Scientist: How does a small helical binder cover oily side chains strung along a target's helices while accommodating the charges beside them? Our target is a t-SNARE coiled-coil homology domain-containing protein from Bdelloidea.

Target sequence: MTTSDHRHSNHHKDLSNVHNVTDNSNSRDAQIDSELLELETALNDIEKAMDKIDSQNSHIQTKLRDLLESNRQMTKEFTDIRRGMTNKFKDVTRDLEQTSGTAHDLAAVTSNTLNKIEHEMTPKNDNKNFK

Starting minibinder: MSKKTKSIFKIFNIIEKGAKLVLAAAKKGDKEAAKRVLRKMIKKQEKLEKEEENPTLKEAISEIITQLKKILEKEEKQ

The predicted pose of the binder on its target:
């Protein structure tokens, strides 16, 4: 008797006679083995899919990190360029104001341009607690 | 660098370079050179305005062009 045991016969009400052990036991074991193999195959397929998703997530995280680093570098470069341009415009405006005629009139253009557009150069997400 | 930021730098560069040339012309008393610089600044800003897609920047460039043209008209009348 290679199967486990028949400690109870609990299938139909009180007619759970001893099954035809040879036929029912062998057919049931083969069916269970086939169902277990199908389950193992499905679980392996799920595991492969999860591994692929994990690999894709790792790749995405690397690309995101690279984008964040590029953004930080670009933000620093922008801040340096913005500061330099503002200083150049203030210097030119001062020099123009000290003259007369056409050069003096142009001082208003440089000053108005700086005031009007300077706020357009400041990013919305420029956080004062930049880390 | 954003497209908006690049456009802003182009606008500023034209004005800054042009203003320095006008200042140099004024120091020499060369009114014809100052007018030539103003005309060139206007032309360059008109090209930027035509190419600009951002309506806020496009309006800002249009106002700059208007101011430059007023200065040029005043200089042409002496």
């Amino acid at each position: 008797m290679t199967t486990s045991d028949h400690r109870h016969s609990n299938h139909h009400k009180d007619l759970s006679n001893v099954h035809n052990v040879t036929d029912n036991s062998n057919s049931r074991d083969a069916q269970i083995d086939s169902e277990l193999l199908e389950l193992e195959t499905a679980l392996n397929d799920i595991e492969k899919a999860m591994d692929k998703i994990d690999s894709q997530n790792s790749h995405i995280q690397t690309k995101l990190r690279d984008l964040l680093e590029s953004n930080r570098q670009m933000t620093k470069e922008f801040t340096d360029i913005r500061r330099g341009m503002t200083n150049k415009f203030k210097d030119v405006t001062r020099d123009l104001e000290q003259t007369s005629g056409t050069a003096h009139d142009l001082a208003a253009v440089t000053s108005n341009t700086l005031n009007k557009i300077e706020h357009e150069m400041t990013p919305k997400n420029d956080n004062k607690n930049f880390k | 660098m954003s497209k908006k930021t690049k456009s802003i730098f182009k606008i500023f560069n034209i004005i800054e370079k042009g203003a320095k040339l006008v200042l140099a012309a004024a120091k020499k008393g060369d009114k014809e050179a100052a007018k030539r610089v103003l005309r060139k600044m206007i032309k360059k800003q008109e090209k930027l305005e035509k190419e600009e897609e951002n309506p806020t920047l496009k309006e800002a460039i249009s106002e700059i062009i208007t101011q430059l043209k007023k200065i040029l008209e005043k200089e042409e009348k002496q």

Colleague: The structures are computed, and each mutation's effect is inferred from the predicted interface rather than measured. Every step modifies the parent, the best design so far. Mutations are always in the binder, and the partners they contact are in the target.

Scientist: What does Ala19Pro + Met41Gly + Lys74Arg do?

Colleague: Ala19 grazes target Val92, Leu96, Leu106 and Thr110, Met41 brushes Leu106, and Lys74 forms a salt bridge with Asp105. The combination is predicted to be severely damaging, with no reliable binding arrangement. Proline and glycine both destabilize helices, a plausible cause.

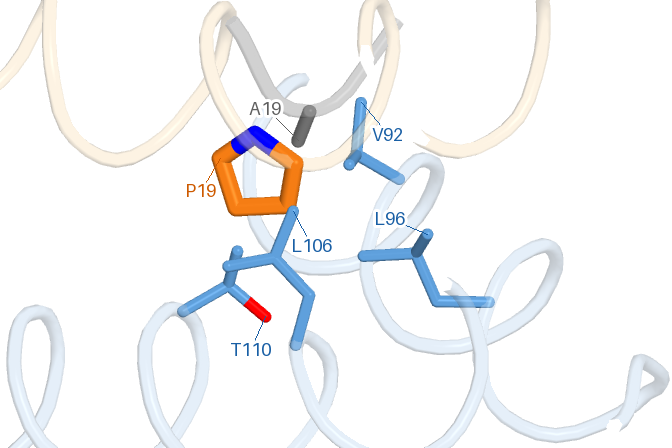
Ala19Pro is overlaid on the parent's pose, old side chain gray and new orange, with target Val92, Leu96, Leu106 and Thr110 in blue. These views use one predicted model apiece and draw its polar contacts as dashes; the text follows the consensus of the predictions, so the two can differ.

Scientist: And Val22Ile alone?

Colleague: Val22, on the first helix, rests against target Thr102, Ala103 and Leu106. This is predicted to be damaging, and the binder's placement becomes uncertain. The extra carbon may fit poorly in this parent.

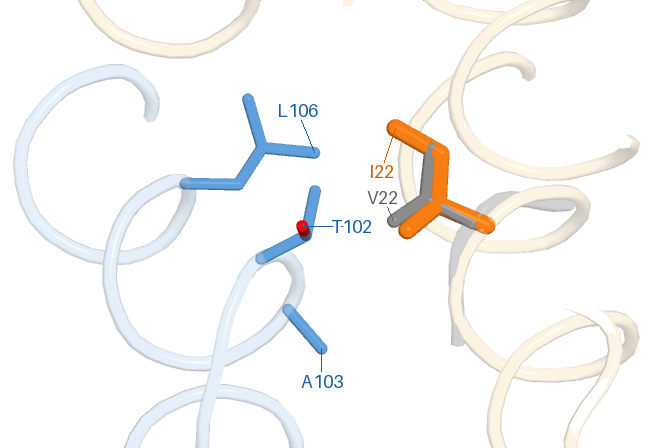
Val22Ile is overlaid on the parent beside target Thr102, Ala103 and Leu106.

Scientist: What about Glu16Gln + Val22Ala + Glu75Thr?

Colleague: Val22 has those same partners, Glu16 meets target Phe89, and Glu75 hydrogen-bonds to Thr102. The prediction is strongly damaging, without a dependable complex. Shortening two side chains near Thr102 might remove support there.

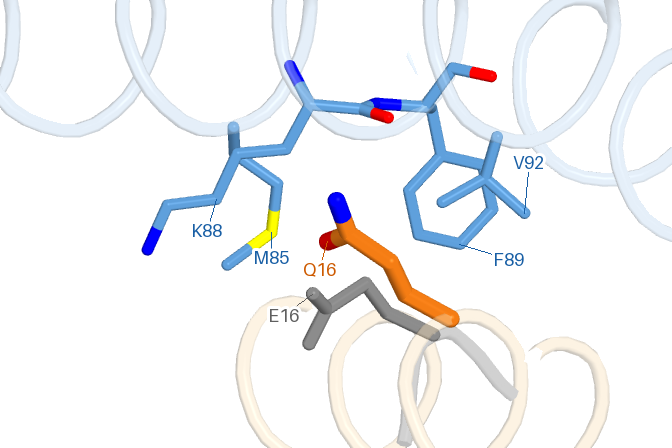
Glu16Gln is superimposed on the parent near target Lys88 and Phe89.

Scientist: How does Lys4Ala + Leu23Ile + Leu68His fare?

Colleague: Lys4 pairs with target Glu120, Leu23 touches Asp95 and Leu96, and Leu68 meets Val109. Together they are predicted to be very damaging. Docking is unresolved, but losing a salt bridge or putting polar histidine against valine could contribute.

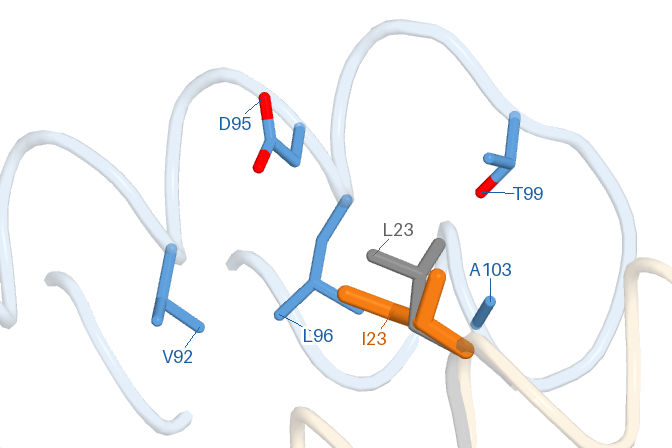
Leu23Ile is overlaid on the parent beside target Asp95 and Leu96.

Scientist: And Ile15Leu + Met41Ala + Lys74Pro?

Colleague: Ile15 contacts target Phe89, Thr110 and Thr113, Met41 skims Leu106, and Lys74 pairs with Asp105. This is predicted to be heavily damaging, leaving no trustworthy pose. Proline cannot keep the salt bridge and probably distorts the third helix.

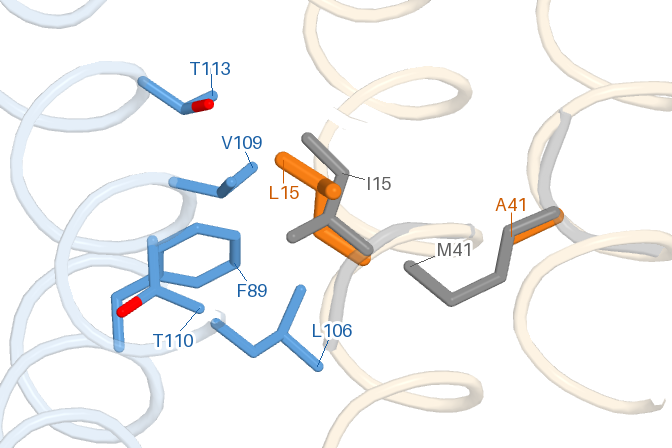
Ile15Leu + Met41Ala is superimposed on the parent near target Phe89, Leu106 and Thr110.

Scientist: What happens with Phe9Leu + Phe12Tyr + Ala34Glu + Ala60Lys?

Colleague: Phe9 covers target Phe78, Ile81, Met85 and Met121, while Phe12 lies among Met85, Phe89, Thr113, Leu114, Ile117 and Met121. Ala34 has no steady partner, and Ala60 touches Lys116 and Ile117. The set is predicted to be advantageous and becomes the parent.

Leu9 keeps only Met85, and Tyr12 retains Met85, Phe89, Thr113 and Ile117. Glu34 reaches Thr102, which binder Val22 releases, and Lys60 meets Ile117 and Glu120. Longer polar side chains may extend the interface's edges, though no mutation can be credited alone.

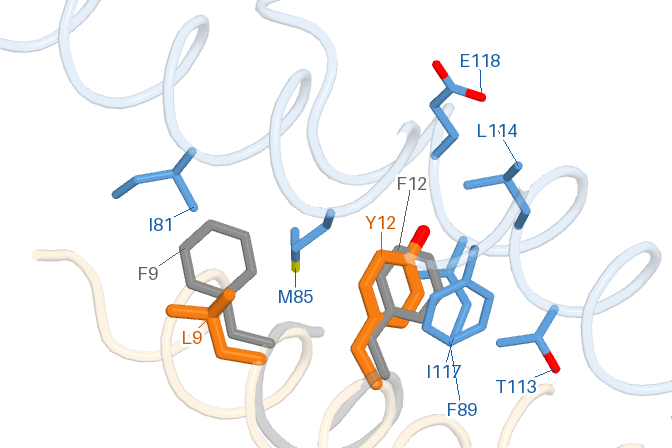
Phe12Tyr + Phe9Leu appears with target Met85, Phe89 and Ile117.

Scientist: What about Thr5Leu + Ile15Phe + Glu34Ala?

Colleague: Thr5 touches target Phe78, Ile15 sits against Phe89, Thr110 and Thr113, and Glu34 meets Thr102. The predicted effect is severely damaging, with placement uncertain. A ring at position 15 may crowd the interface.

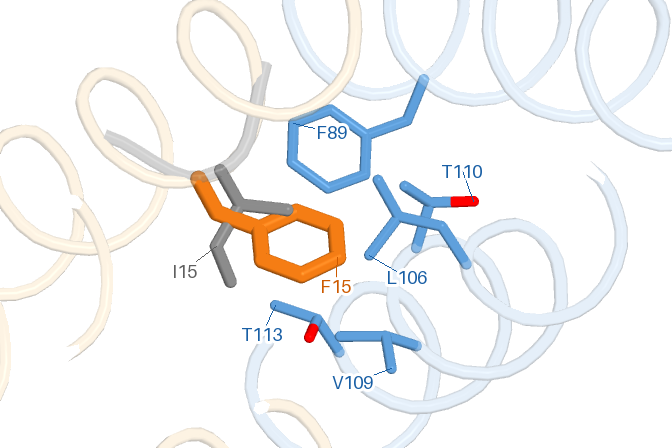
Ile15Phe is overlaid on the parent near target Phe89, Thr110 and Thr113.

Scientist: And Leu9Asp + Lys74Met + Glu75Leu?

Colleague: Leu9 contacts target Met85, while Lys74 and Glu75 make polar links to Asp105 and Thr102. These replacements are predicted to be strongly damaging. No clear complex emerges, perhaps because those links disappear and a charge faces an oily patch.

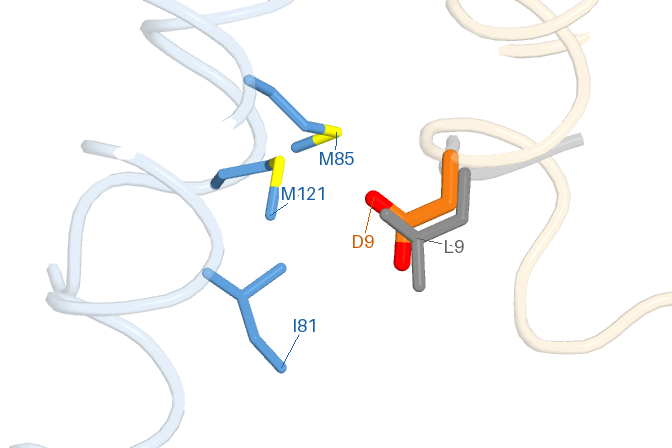
Leu9Asp is superimposed on the parent beside target Ile81, Met85 and Met121.

Scientist: How about Leu9Lys + Lys60Leu + Gln67Glu + Ile71Trp?

Colleague: Leu9 meets target Met85, Lys60 meets Ile117 and Glu120, Gln67 skims the Val109 region, and Ile71 contacts Thr102, Asp105 and Leu106. The prediction is very damaging, with docking unresolved. Charge at 9 or bulk at 71 could be responsible.

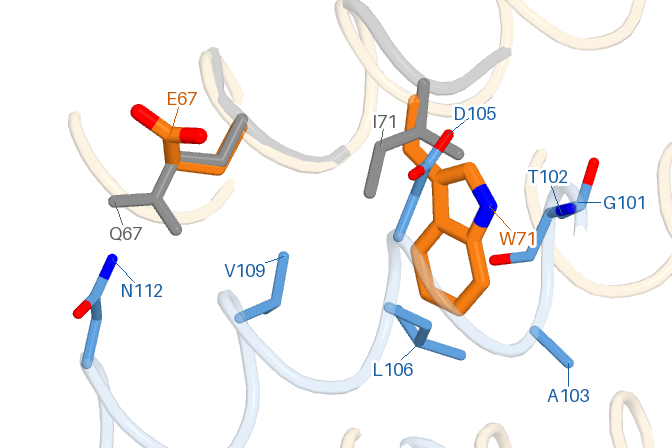
Ile71Trp + Gln67Glu is overlaid on the parent near target Asp105, Leu106 and Val109.

Scientist: What does Leu9Arg + Leu57Asn + Ile64Tyr + Gln67Ser give?

Colleague: Leu9 touches target Met85 and Leu57 touches Glu120, while Ile64 and Gln67 lightly brush the helix around Thr113. It is predicted to be heavily damaging, without a reliable pose. Replacing several aliphatic residues might disturb the binder's own packing.

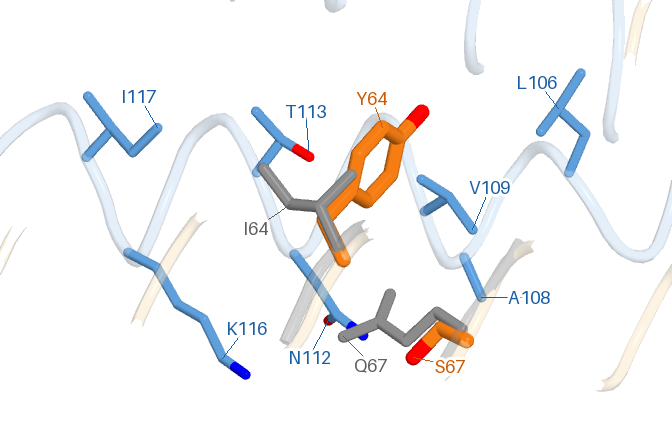
Ile64Tyr + Gln67Ser is superimposed on the parent beside target Val109, Thr113 and Ile117.

Scientist: And Tyr12Phe + Ala19Val + Glu34Val + Gln67Glu?

Colleague: Tyr12 occupies the target's Met85 and Phe89 patch, Ala19 grazes Val92 and its neighbors, Glu34 meets Thr102, and Gln67 brushes Val109. The set is predicted to be severely damaging, and placement is doubtful. Phenylalanine fits position 12 in the starting design, so suspicion falls more on the other mutations.

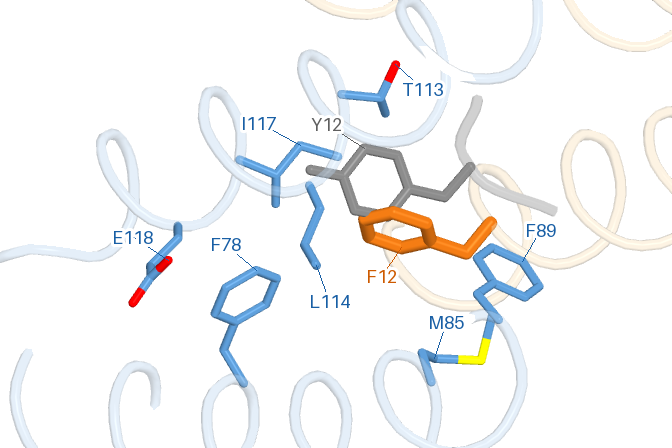
Tyr12Phe is shown among target Met85, Phe89 and Ile117.

Scientist: What about Ala19Glu + Lys60Arg + Glu63Tyr?

Colleague: Ala19 lies near target Leu96 and Leu106, Lys60 touches Ile117 and Glu120, and Glu63 pairs with Lys116. A strongly damaging effect is predicted, with no dependable arrangement. Burying glutamate and sacrificing a salt bridge are both plausible costs.

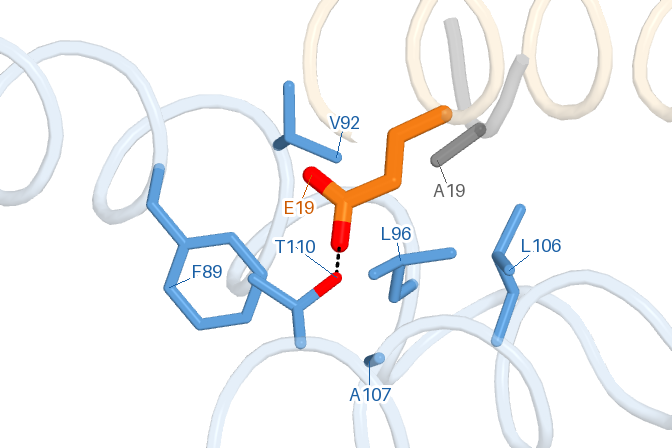
Ala19Glu appears beside target Val92, Leu96 and Leu106.

Scientist: How does Thr5Leu + Tyr12Arg + Glu34Asp fare?

Colleague: Thr5 meets target Phe78, Tyr12 spans Met85, Phe89, Thr113 and Ile117, and Glu34 touches Thr102. This is predicted to be damaging. The pose is uncertain, but arginine probably suits that largely nonpolar patch poorly.

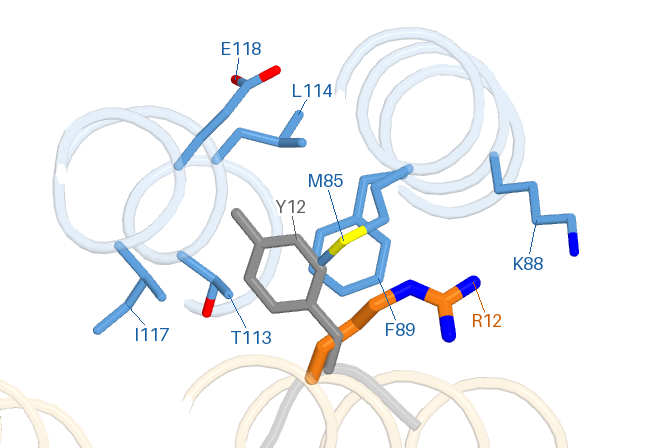
Tyr12Arg is drawn with target Met85, Phe89 and Ile117.

Scientist: And Leu9Met + Lys20His + Glu75Ile?

Colleague: The parent's residues contact target Met85, Val92 and Thr102, respectively. Their replacement is predicted to be very damaging. Without a credible complex, contacts cannot explain why.

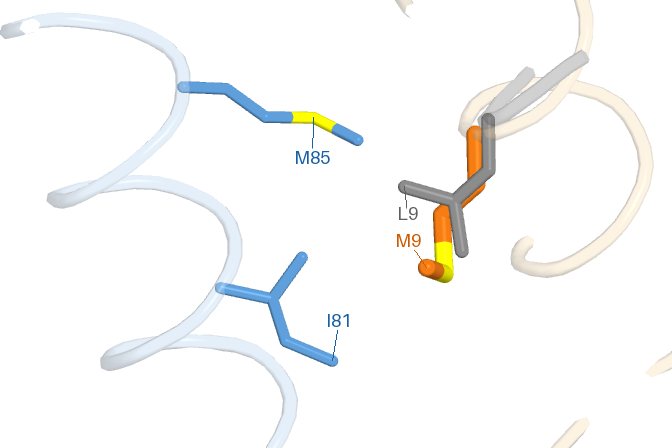
Leu9Met is shown beside target Ile81 and Met85.

Scientist: What does Thr5Ala do alone?

Colleague: Thr5, early in the first helix, rests on target Phe78. The mutation is predicted to be advantageous and is carried forward. Ala5 keeps Phe78, binder Lys4 joins it, and binder Ser2 hydrogen-bonds to target Glu77. Binder Ile8, Leu9 and Ile15 lose Glu120, Met85 and Thr110, respectively. A smaller, helix-favoring residue may let this end settle against the target.

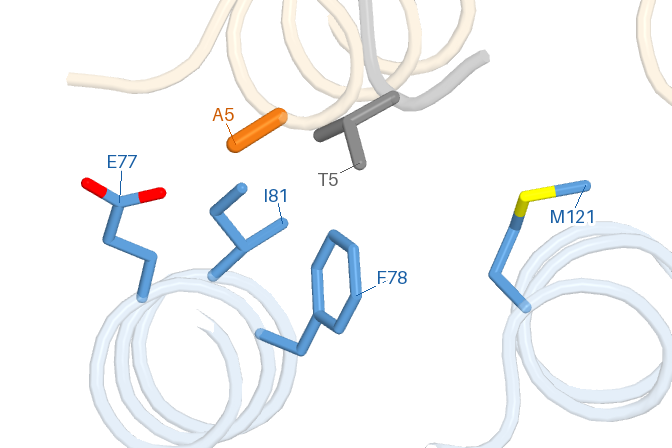
Thr5Ala appears with target Glu77, Phe78 and Ile81.

Scientist: How about Lys4Gln + Ala5Asp + Leu23Val + Leu68Met?

Colleague: Lys4 and Ala5 touch target Phe78, Leu23 meets Asp95 and Leu96, and Leu68 meets Val109. The prediction is heavily damaging. Val23 and Met68 keep those partners, Gln4 hydrogen-bonds to Glu120's backbone, and Asp5 lies against Phe78 and Met121. That charge among oily groups may be costly, as may binder Ser2 losing its bonds to Glu77.

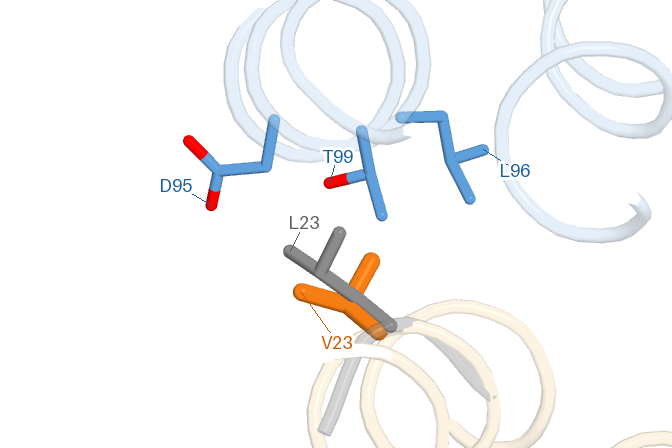
Leu23Val is drawn beside target Asp95, Leu96 and Thr99.

Scientist: And Lys4Arg + Tyr12Val + Glu16Val + Leu38Tyr?

Colleague: Lys4 touches target Phe78, Tyr12 spreads across the patch from Ile81 to Ile117, Glu16 meets Met85, Lys88 and Phe89, and Leu38 meets Thr102. The combination is predicted to be damaging. Arg4 pairs with Glu120 but approaches positive Lys124, and Tyr38 hydrogen-bonds to Thr102 and Ala103. Val12 keeps only Met85 and Phe89, and Val16 only Phe89. Lost coverage may outweigh the new polar bonds.

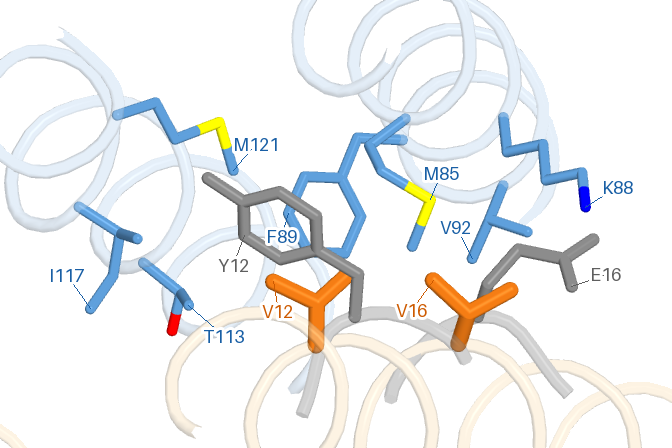
Tyr12Val + Glu16Val appears with target Met85, Lys88 and Phe89.

Scientist: What does Val22Ile do in this parent?

Colleague: Here Val22 touches target Ala103 and Leu106. Isoleucine is predicted to be tolerated, with essentially no change, so the parent keeps valine. The partners stay the same. The contrast with the earlier step suggests that a mutation's effect depends on the surrounding sequence.

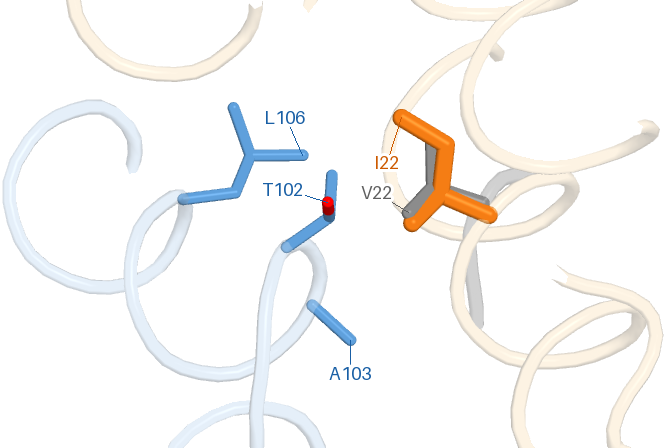
Val22Ile is shown near target Thr102, Ala103 and Leu106.

Scientist: And Thr56Ser + Glu75Ala + Lys77Ser?

Colleague: On the third helix, Thr56 touches target Glu120, Glu75 hydrogen-bonds to Thr102, and Lys77 has no steady partner. This step is predicted to be advantageous and is kept. Ser56 hydrogen-bonds to Glu120, Ala75 rests against Thr102, and Ser77 remains unengaged. Binder Leu57 gains Glu120, Lys60 gains Lys116, Ile15 trades Thr113 for Thr110, and Ile71 loses Thr102. A better fit around Glu120 may explain the gain, though the mutations are not separated.

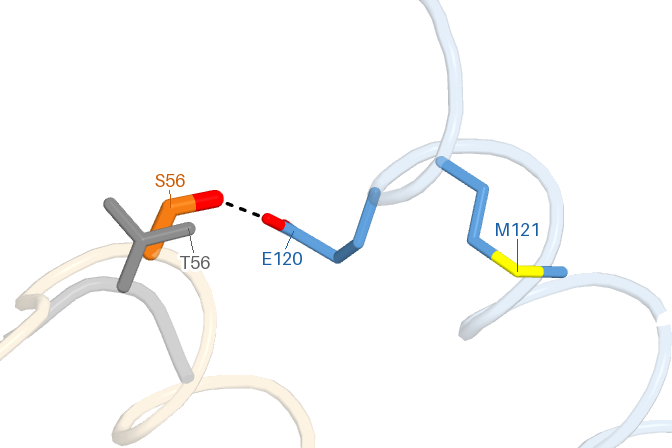
Thr56Ser is drawn beside target Glu120 and Met121.

Scientist: Which design comes out best overall?

Colleague: That one, predicted to be far better than the start. It carries Thr5Ala + Phe9Leu + Phe12Tyr + Ala34Glu + Thr56Ser + Ala60Lys + Glu75Ala + Lys77Ser.

Final sequence: MSKKAKSILKIYNIIEKGAKLVLAAAKKGDKEAEKRVLRKMIKKQEKLEKEEENPSLKEKISEIITQLKKILEKAESQ

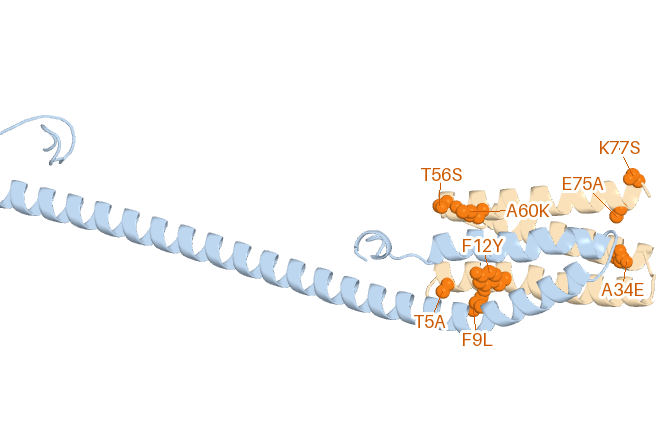
The final complex shows the target in pale blue and the binder in pale orange, with side chains changed from the start as orange spheres.

Scientist: So what does this target want from a binder?

Colleague: The predictions favor a largely nonpolar face on the first helix. Binder Ile8, Leu9, Ile11, an aromatic residue at 12 and Ile15 cover target Phe78, Ile81, Met85, Phe89 and Ile117. Binder Ala19, Val22 and Leu23 continue toward target Val92, Leu106 and Leu96, while aliphatic residues at 64, 68 and 71 add support from the third helix. Alanine at 5 is the only gain isolated to one mutation.

Around that face, they favor complementary polar groups: binder Lys4, Ser56 and Lys60 at target Glu120, Glu63 at Lys116, Lys74 at Asp105, and Ser2 at Glu77. The hydrogen bond from binder position 75 appears dispensable. They argue against helix breakers, charges at 5, 9, 12 or 19, a small residue at 12, and large rings at 15 or 71, although these warnings all rest on combined mutations.